# Fitting an antibody to ribosomal protein uL13

How does an antibody hold a surface whose greasy side chains lie scattered among polar and charged ones? Covering the former tends to pull water away from the latter, which then need new partners. That is the problem posed by this site on large ribosomal subunit protein uL13, from candidate bacterial phyla. All structures and binding effects here are computed, and none has been tested experimentally.

Target: MQRQFHTIDATDKALGRLASDIAFLLHGKNRVDFDPRLDSGAVVTVTGVEKMKITGKKLEQKMYYRHSGYPGGLKTTQMKKLMAEKPREVLKKAVYNMLPKNKLRAEMIKRLRFAN

Starting antibody variable domains: VH: QVQLQQSDAELVKPGASVKISCKASGYNITKYDIHWVKQKPEQGLEWIGYIIAKIGLIKYNEKFKGKATLTADKSSSTAYMQLNSLTSEDSAVYFCKMGDLDYWGQGTTLTVSS VL: DIVMTQSQKFMSTSLGNRVSVTCKASQNVDNYLAWFQQKPGQSPKTLIYSASTRYSGVPDRFTGSGSGTDFTLTINNVQSEDLAEYFCQQQRTDPNTFGGGTKLEIK

Folding the sequences together gives this model.
């Protein structure tokens, strides 16, 4: 089955909608022969990710959590800071959360690429 | 079996616009990548672009920017290609196609004559 | 734009023969190359995708080969229904350009 290639310009696109659209393509739901057991989704390349929009107060209110594995090891990072430093990571996290929670998820996210 | 149905042949005057439709029975065509192809008998096939209407993704061959506009109507599950400022060079057969399967429309013949 | 060149516009052959249609890309397209058949008055039909993979329902006598810039469609044991025009298309880079076509005639 031939893999598709899509390029999306993130400029002025809302994070949630953009991430949902990318997940749709990575999953392969745009294919007529879609089979959820097969990893047939597209390679998606995103440009202009630093110019993407995050709506409302999410820049200041959303926190990302990570645990270091020791007591008191919960780490938090504000979306405003992560967007300023690593906008690709903000989008990647949003896309990952929208992919189906199955064994193919890791392979799907690997097909999300970035370019300038 | 999916069949793409295109609108009928058109005879139009130079300078006019035309809108060609493409629809599949039993499918929500707007979630699939719908490609458009131009064919002139002596110049072969040219890829115009594609649309995935569900996600608002539209790509054009640069040669056809300004000439062609790809749209879709989600409520009727129909893809459209509008061709503007028609000249005799736009006389051709135009096909729609679903991108991942070999489903082609029957073709729409456009004749631009004075 | 990647230019796809089919150097022979016309080819003639006899039933049962083997014929090869060539296609050259101006830049590397890896294996993202498709072959189409179009009979008079009909829509194109996919024969080969990914340079060498036959589409569902395509007879074994059609084979695709090559990668990078040089590609070949080979038709073995040519049948009368193979009277058609054959096009290559690269699918690696937008715009997905077509070759100029090769018309196969059967004597």
């Amino acid at each position: 089955m031939q893999r598709q290639f899509h390029t999306i310009d993130a400029t002025d696109k809302a994070l949630g909608r953009l991430a949902s659209d990318i997940a749709f393509l990575l999953h392969g739901k745009n294919r007529v022969d879609f089979d959820p057991r097969l990893d047939s989704g597209a390679v998606v390349t995103v440009t202009g990710v630093e110019k993407m929009k995050i709506t409302g107060k999410k820049l200041e209110q959303k926190m990302y959590y990570r645990h270091s594995g020791y007591p008191g090891g919960l780490k938090t990072t504000q979306m405003k800071k992560l967007m300023a430093e690593k906008p690709r990571e903000v989008l990647k996290k949003a896309v990952y959360n929208m992919l189906p929670k199955n064994k193919l998820r890791a392979e799907m996210i690997k097909r999300l690429r970035f370019a300038n | 079996q999916v069949q793409l149905q295109q609108s009928d042949a058109e005879l139009v005057k130079p300078g006019a616009s035309v809108k060609i439709s493409c629809k599949a029975s039993g499918y929500n065509i707007t979630k699939y990548d719908i490609h458009w192809v131009k064919q002139k008998p002596e110049q072969g096939l040219e890829w115009i672009g594609y649309i995935i209407a569900k996600i608002g993704l539209i790509k054009y061959n640069e040669k056809f920017k300004g000439k062609a506009t790809l749209t879709a109507d989600k409520s009727s599950s129909t893809a459209y290609m509008q061709l503007n400022s028609l000249t005799s060079e736009d006389s051709a057969v135009y096909f729609c196609k679903m991108g991942d399967l070999d489903y082609w429309g029957q073709g729409t013949t456009l004749t631009v004559s004075s | 734009d990647i230019v796809m060149t089919q150097s022979q516009k016309f080819m003639s052959t006899s039933l049962g023969n083997r014929v090869s249609v060539t296609c050259k890309a101006s830049q590397n397209v890896d294996n993202y190359l498709a072959w189409f058949q179009q009979k008079p008055g009909q829509s194109p039909k996919t024969l080969i995708y990914s340079a060498s993979t036959r589409y569902s329902g395509v007879p074994d006598r059609f084979t695709g080969s090559g990668s990078g810039t040089d590609f070949t469609l080979t038709i073995n044991n040519v049948q009368s229904e193979d009277l058609a025009e054959y096009f290559c298309q690269q699918q690696r880079t937008d715009p997905n350009t077509f070759g100029g076509g090769t018309k196969l005639e059967i004597k």

Numbering runs sequentially along each chain, and antibody residues are marked heavy or light. At the start, heavy loops CDR-H1 and CDR-H3 gather around target Val32, CDR-H2 spans target His6 and the helix bearing Phe24, and the light chain meets the target's N-terminus.

## The base of CDR-H3

Would heavy leucine 101 to glycine, with light leucine 33 to valine, tighten or loosen the grip?

Result: Tighten it, by prediction, and both edits carry forward. Heavy Leu101 rests on target Val32, whereas glycine has no stable contact. Heavy Tyr103 takes over from heavy Tyr27 against that valine, and light Val33 newly grazes target Gln2. Glycine may let the loop resettle, though either edit could be responsible.

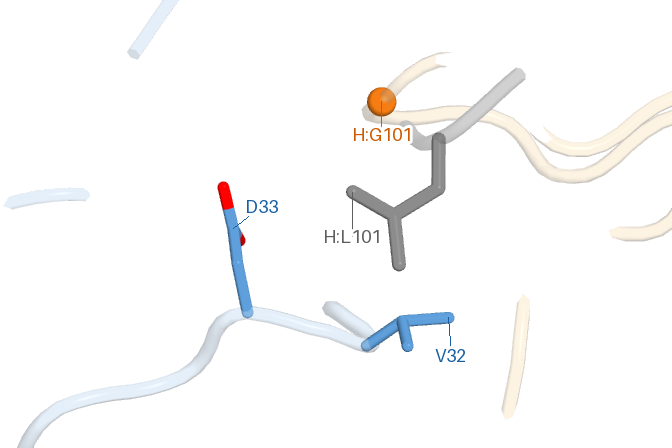
Heavy leucine 101 to glycine near target Val32 and Asp33, with the old side chain gray, the new residue orange and the target blue. These views use one predicted model apiece and draw its polar contacts as dashes; the discussion ignores those that don't recur across predictions.

## CDR-H2 and its neighbors

Heavy leucine 57 to asparagine, plus light tyrosine 32 to serine: keep or toss?

Result: Either, as predicted binding is about the same. The best design so far stays. Packing on target His6 and Phe5 fades to glancing contact at the edited positions. New hydrogen bonds, from heavy Asp33 to target His6 and light Ser50 to the target Met1 backbone, may compensate.

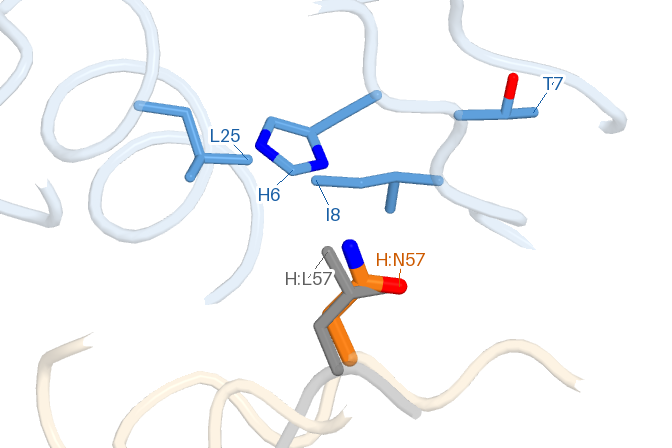
Heavy leucine 57 to asparagine beside target His6, Thr7 and Ile8.

Do heavy lysine 31 to alanine and heavy isoleucine 52 to glutamine bring stronger binding?

Result: No, predicted binding weakens greatly. Both original residues only skim the target around Phe24 and Asn30, yet the variant cannot be placed reliably. Ile52 may support its loop's shape, but the contacts do not settle the cause.

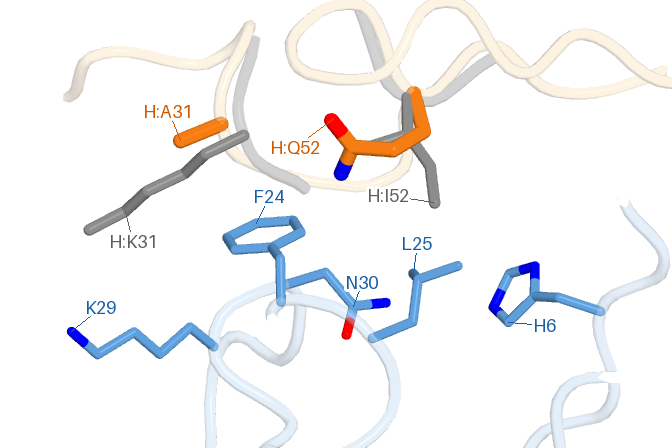
Heavy lysine 31 to alanine and isoleucine 52 to glutamine near target Phe24 and Asn30.

What should heavy aspartate 33 to tyrosine, with heavy isoleucine 55 to asparagine, do to binding?

Result: Probably weaken it severely, since modeling finds no dependable arrangement. Heavy Asp33 ordinarily hydrogen-bonds to target Asn30, while heavy Ile55 lies against target Asp21, Phe24 and Leu25. A bulky ring may crowd the first site, and a polar amide may suit the largely greasy second one poorly.

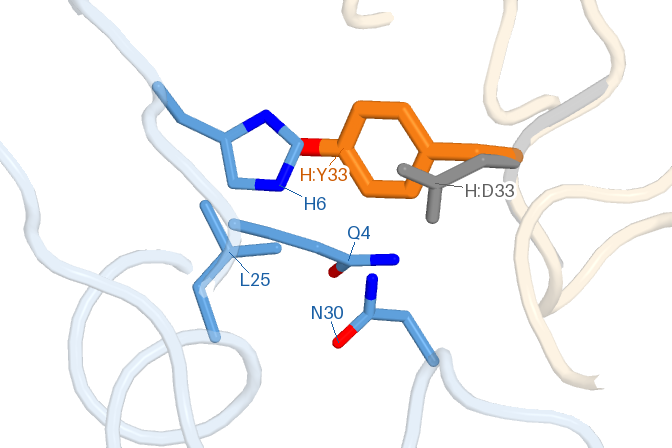
Heavy aspartate 33 to tyrosine, overlaid on the earlier pose, near target Gln4, His6 and Asn30.

Is heavy isoleucine 52 to proline, with heavy isoleucine 55 to serine, positive, negative or null for affinity?

Result: Strongly negative, the prediction says. Again no trustworthy placement emerges. Serine offers little to cover target Phe24 and Leu25, and proline could distort the loop that reaches them.

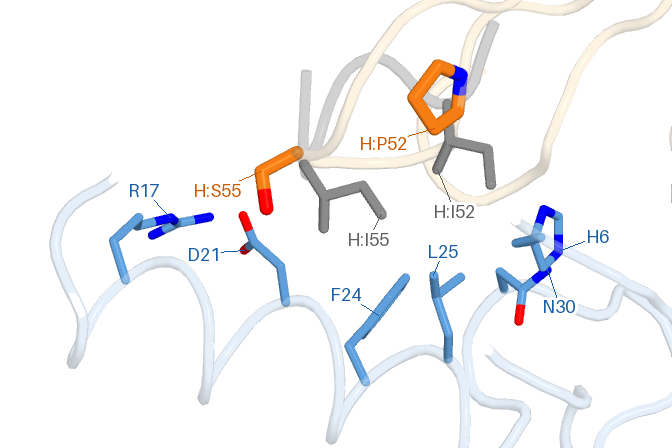
Heavy isoleucine 52 to proline and isoleucine 55 to serine, overlaid on the earlier pose, near target Phe24 and Leu25.

Would heavy leucine 57 to proline and light asparagine 31 to serine tighten or loosen the hold?

Result: Loosen it a great deal, as modeled. Packing on target His6 disappears, as does a faint touch on Gln2. Heavy Lys59 also lets go of target Thr7. Since the variant with heavy Asn57 holds up, proline's constrained backbone is a likelier culprit than the missing leucine.

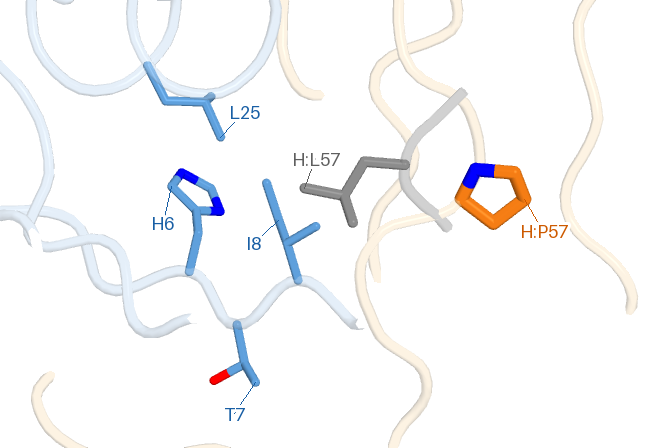
Heavy leucine 57 to proline beside target His6, Thr7 and Ile8.

## CDR-H3 and the target's Val32 loop

Keep or toss heavy methionine 98 to glutamine, paired with heavy glycine 99 to serine?

Result: Toss; computed binding is far worse. Heavy residue 98 still sits against target Val32, and residue 99 still brushes target Gln4. Elsewhere, heavy Asp100 trades a hydrogen bond to the target Asp33 backbone for a salt bridge with target Arg31. These shifts do not readily explain so large a drop.

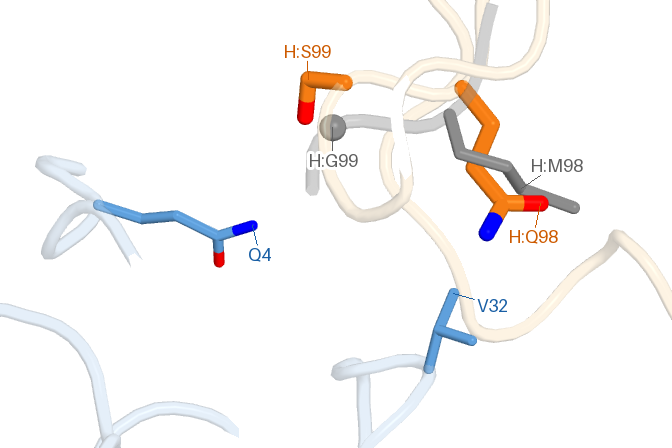
Heavy methionine 98 to glutamine and glycine 99 to serine near target Gln4 and Val32.

Does heavy aspartate 100 to asparagine, with heavy tyrosine 103 to phenylalanine, beat the best design so far?

Result: No, binding is predicted to weaken. Heavy Asp100 presses on target Arg31 and Val32 and hydrogen-bonds to the backbone of target Val32 and Asp33. Asparagine removes a negative charge near that target aspartate, but gives up these contacts to lean on target Gln2. Heavy Phe103 still covers the valine, so suspicion falls mainly on the asparagine.

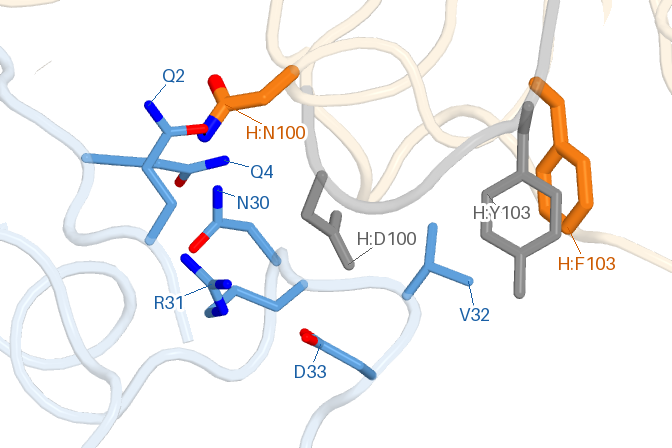
Heavy aspartate 100 to asparagine and tyrosine 103 to phenylalanine near target Gln2, Val32 and Asp33.

What would you expect from heavy glycine 99 to glutamate plus heavy aspartate 100 to glycine?

Result: Weaker binding is expected. Heavy Glu99 turns a glancing touch on target Gln4 into packing, forms a salt bridge with target Arg31 and bonds backbone to backbone with target Val32. Heavy Gly100 is left with a backbone bond to target Asp33. The new contacts may not repay the cost of stripping water from glutamate.

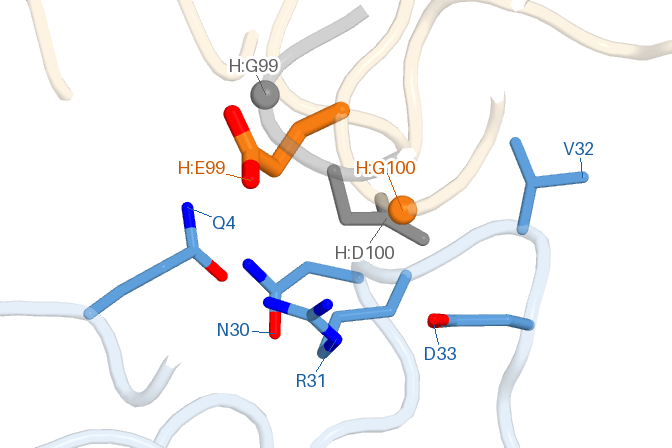
Heavy glycine 99 to glutamate and aspartate 100 to glycine near target Gln4, Arg31 and Val32.

How does heavy tyrosine 32 to isoleucine, with heavy aspartate 100 to alanine, rate for affinity: positive, negative or null?

Result: Most likely positive, by prediction, and this becomes the best design so far. Heavy Ile32 retains packing on target Arg31 and Val32 and adds Asn30. Heavy Ala100 surrenders the aspartate's hydrogen bonds but also its like-charge encounter with target Asp33. Heavy Asp33 now bonds to target Gln4, and the heavy Gly101 backbone to target Gln2. Closer fit and reduced repulsion may both contribute.

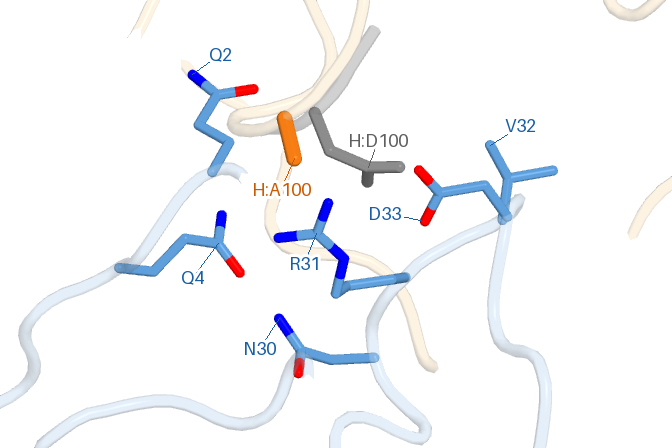
Heavy aspartate 100 to alanine near target Gln2, Arg31 and Asp33.

From here, would heavy glycine 99 to glutamate and heavy alanine 100 to glycine tighten or loosen the grip?

Result: Loosen it, in the model. Glutamate again pairs with target Arg31 and also hydrogen-bonds to target Gln4, while glycine bonds to the target Asp33 backbone. However, the bonds from heavy Gly101 to target Gln2 and light Ser50 to target Met1 vanish, perhaps outweighing those gains.

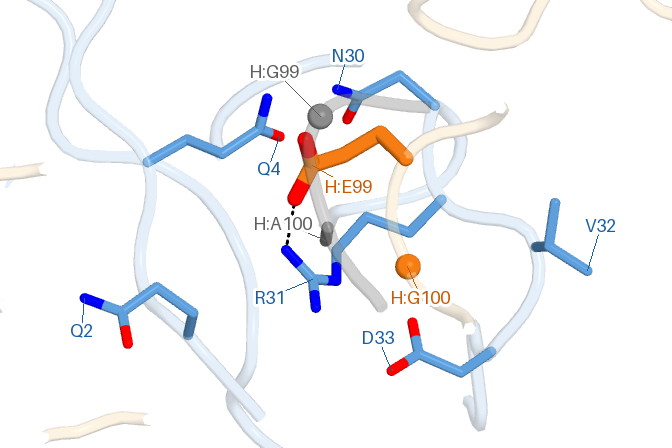
Heavy glycine 99 to glutamate and alanine 100 to glycine near target Gln2, Gln4 and Arg31.

## Where CDR-H1 meets CDR-H3

Heavy aspartate 33 to glycine and heavy alanine 100 to glycine: keep or toss?

Result: Toss; predicted binding falls sharply. The aspartate's hydrogen bonds to target Gln4 and Asn30 give way to a backbone bond with Asn30, and heavy Ile32 lifts off target Asn30 and Arg31. Heavy Gly100, like alanine, only skims the surface. The aspartate may help position its neighbor.

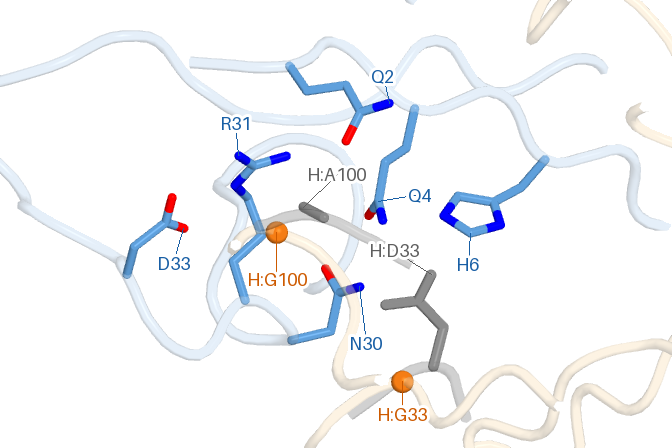
Heavy aspartate 33 to glycine and alanine 100 to glycine near target Gln4, Asn30 and Arg31.

Does heavy lysine 31 to serine, with heavy aspartate 33 to glycine, strengthen binding?

Result: No, computed binding is much weaker. Heavy residue 31 remains peripheral, but the aspartate's bonds go, and heavy Ile32 loses the same packing as before. This time heavy Ala100 is intact, which strengthens the case that heavy Asp33 matters.

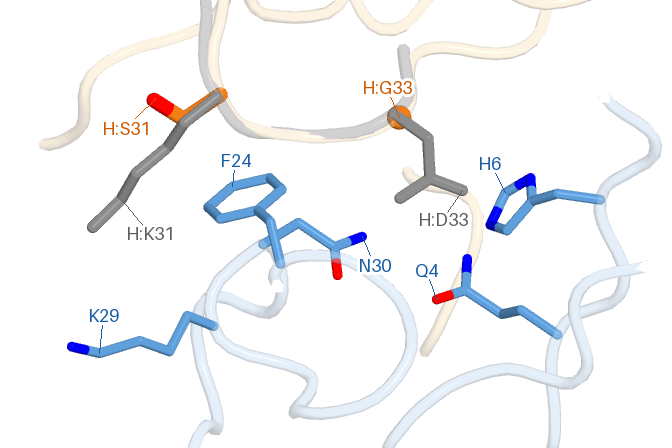
Heavy lysine 31 to serine and aspartate 33 to glycine near target Gln4, Phe24 and Asn30.

What might heavy lysine 31 to serine and heavy alanine 100 to glycine do together?

Result: Probably weaken binding, though the predicted loss is smaller than in either heavy Gly33 variant. Both positions make only faint contacts before and after. Heavy Gly101 loses its bond to target Gln2, as it does whenever glycine replaces this alanine, suggesting that the methyl group steadies the loop.

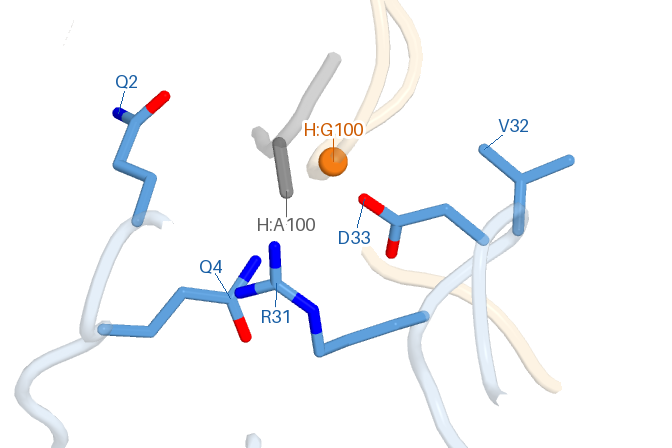
Heavy alanine 100 to glycine near target Gln2, Gln4 and Arg31.

## Heavy loops and the light chain flank

Positive, negative or null for affinity: heavy glycine 99 to glutamate, with light tyrosine 55 to glutamate?

Result: Negative, by prediction. Heavy Glu99 merely grazes target Gln4 and forms no salt bridge, while light residue 55 has no lasting contact in either form. Hydrogen bonds to target Gln2 and Met1 are lost elsewhere. Glutamate may disturb CDR-H3, although an indirect light chain effect is possible.

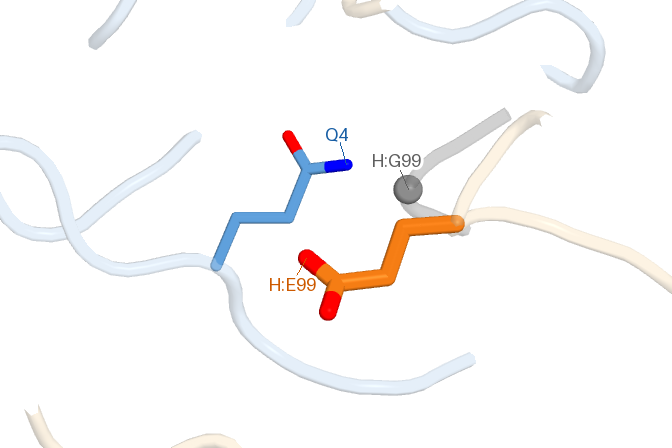
Heavy glycine 99 to glutamate beside target Gln4.

Would heavy isoleucine 55 to leucine and light arginine 92 to glutamine tighten or loosen the hold?

Result: Likely neither; predicted binding is about level, so neither edit is kept. Leucine covers target Asp21, Phe24 and Leu25 as isoleucine does. Glutamine preserves packing on target Phe5 and removes a positive charge near target Arg113, with no evident net benefit.

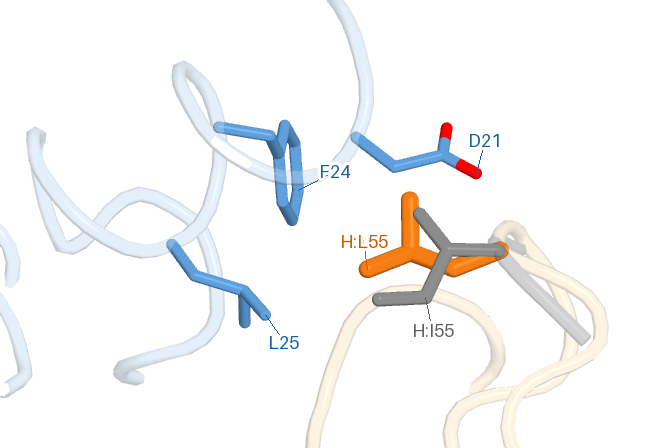
Heavy isoleucine 55 to leucine against target Asp21, Phe24 and Leu25.

## The whole interface

The overall best design combines heavy tyrosine 32 to isoleucine, heavy aspartate 100 to alanine, heavy leucine 101 to glycine and light leucine 33 to valine. Its interface is modeled with confidence, and its predicted binding is far better than the start's.

Its sequence: VH: QVQLQQSDAELVKPGASVKISCKASGYNITKIDIHWVKQKPEQGLEWIGYIIAKIGLIKYNEKFKGKATLTADKSSSTAYMQLNSLTSEDSAVYFCKMGAGDYWGQGTTLTVSS VL: DIVMTQSQKFMSTSLGNRVSVTCKASQNVDNYVAWFQQKPGQSPKTLIYSASTRYSGVPDRFTGSGSGTDFTLTINNVQSEDLAEYFCQQQRTDPNTFGGGTKLEIK

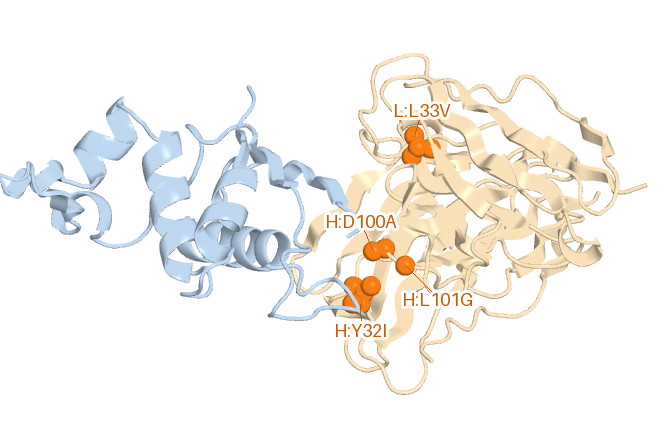
The final complex, with the target pale blue, the antibody pale orange and side chains that differ from the start as orange spheres.

Because the edits come in pairs, preferences at single positions are inferences. The predictions favor a branched hydrophobic residue at heavy 55 against target Phe24 and Leu25, and nonpolar cover for target Val32 from heavy Tyr27, Ile32, Met98 and Tyr103. Between those patches they favor heavy Asp33, bonding to target Gln4 and Asn30. Heavy Tyr50 and Lys59 hold target His6 and Thr7, while the light residues over target Phe5 appear more forgiving.

In CDR-H3, the predictions favor a small, uncharged run of heavy Gly99, Ala100 and Gly101. They disfavor variants with proline in CDR-H2, small polar residues at heavy 55, replacements for heavy Asp33, glycine at heavy 100, or serine or glutamate at heavy 99, even when a new salt bridge comes with the edit.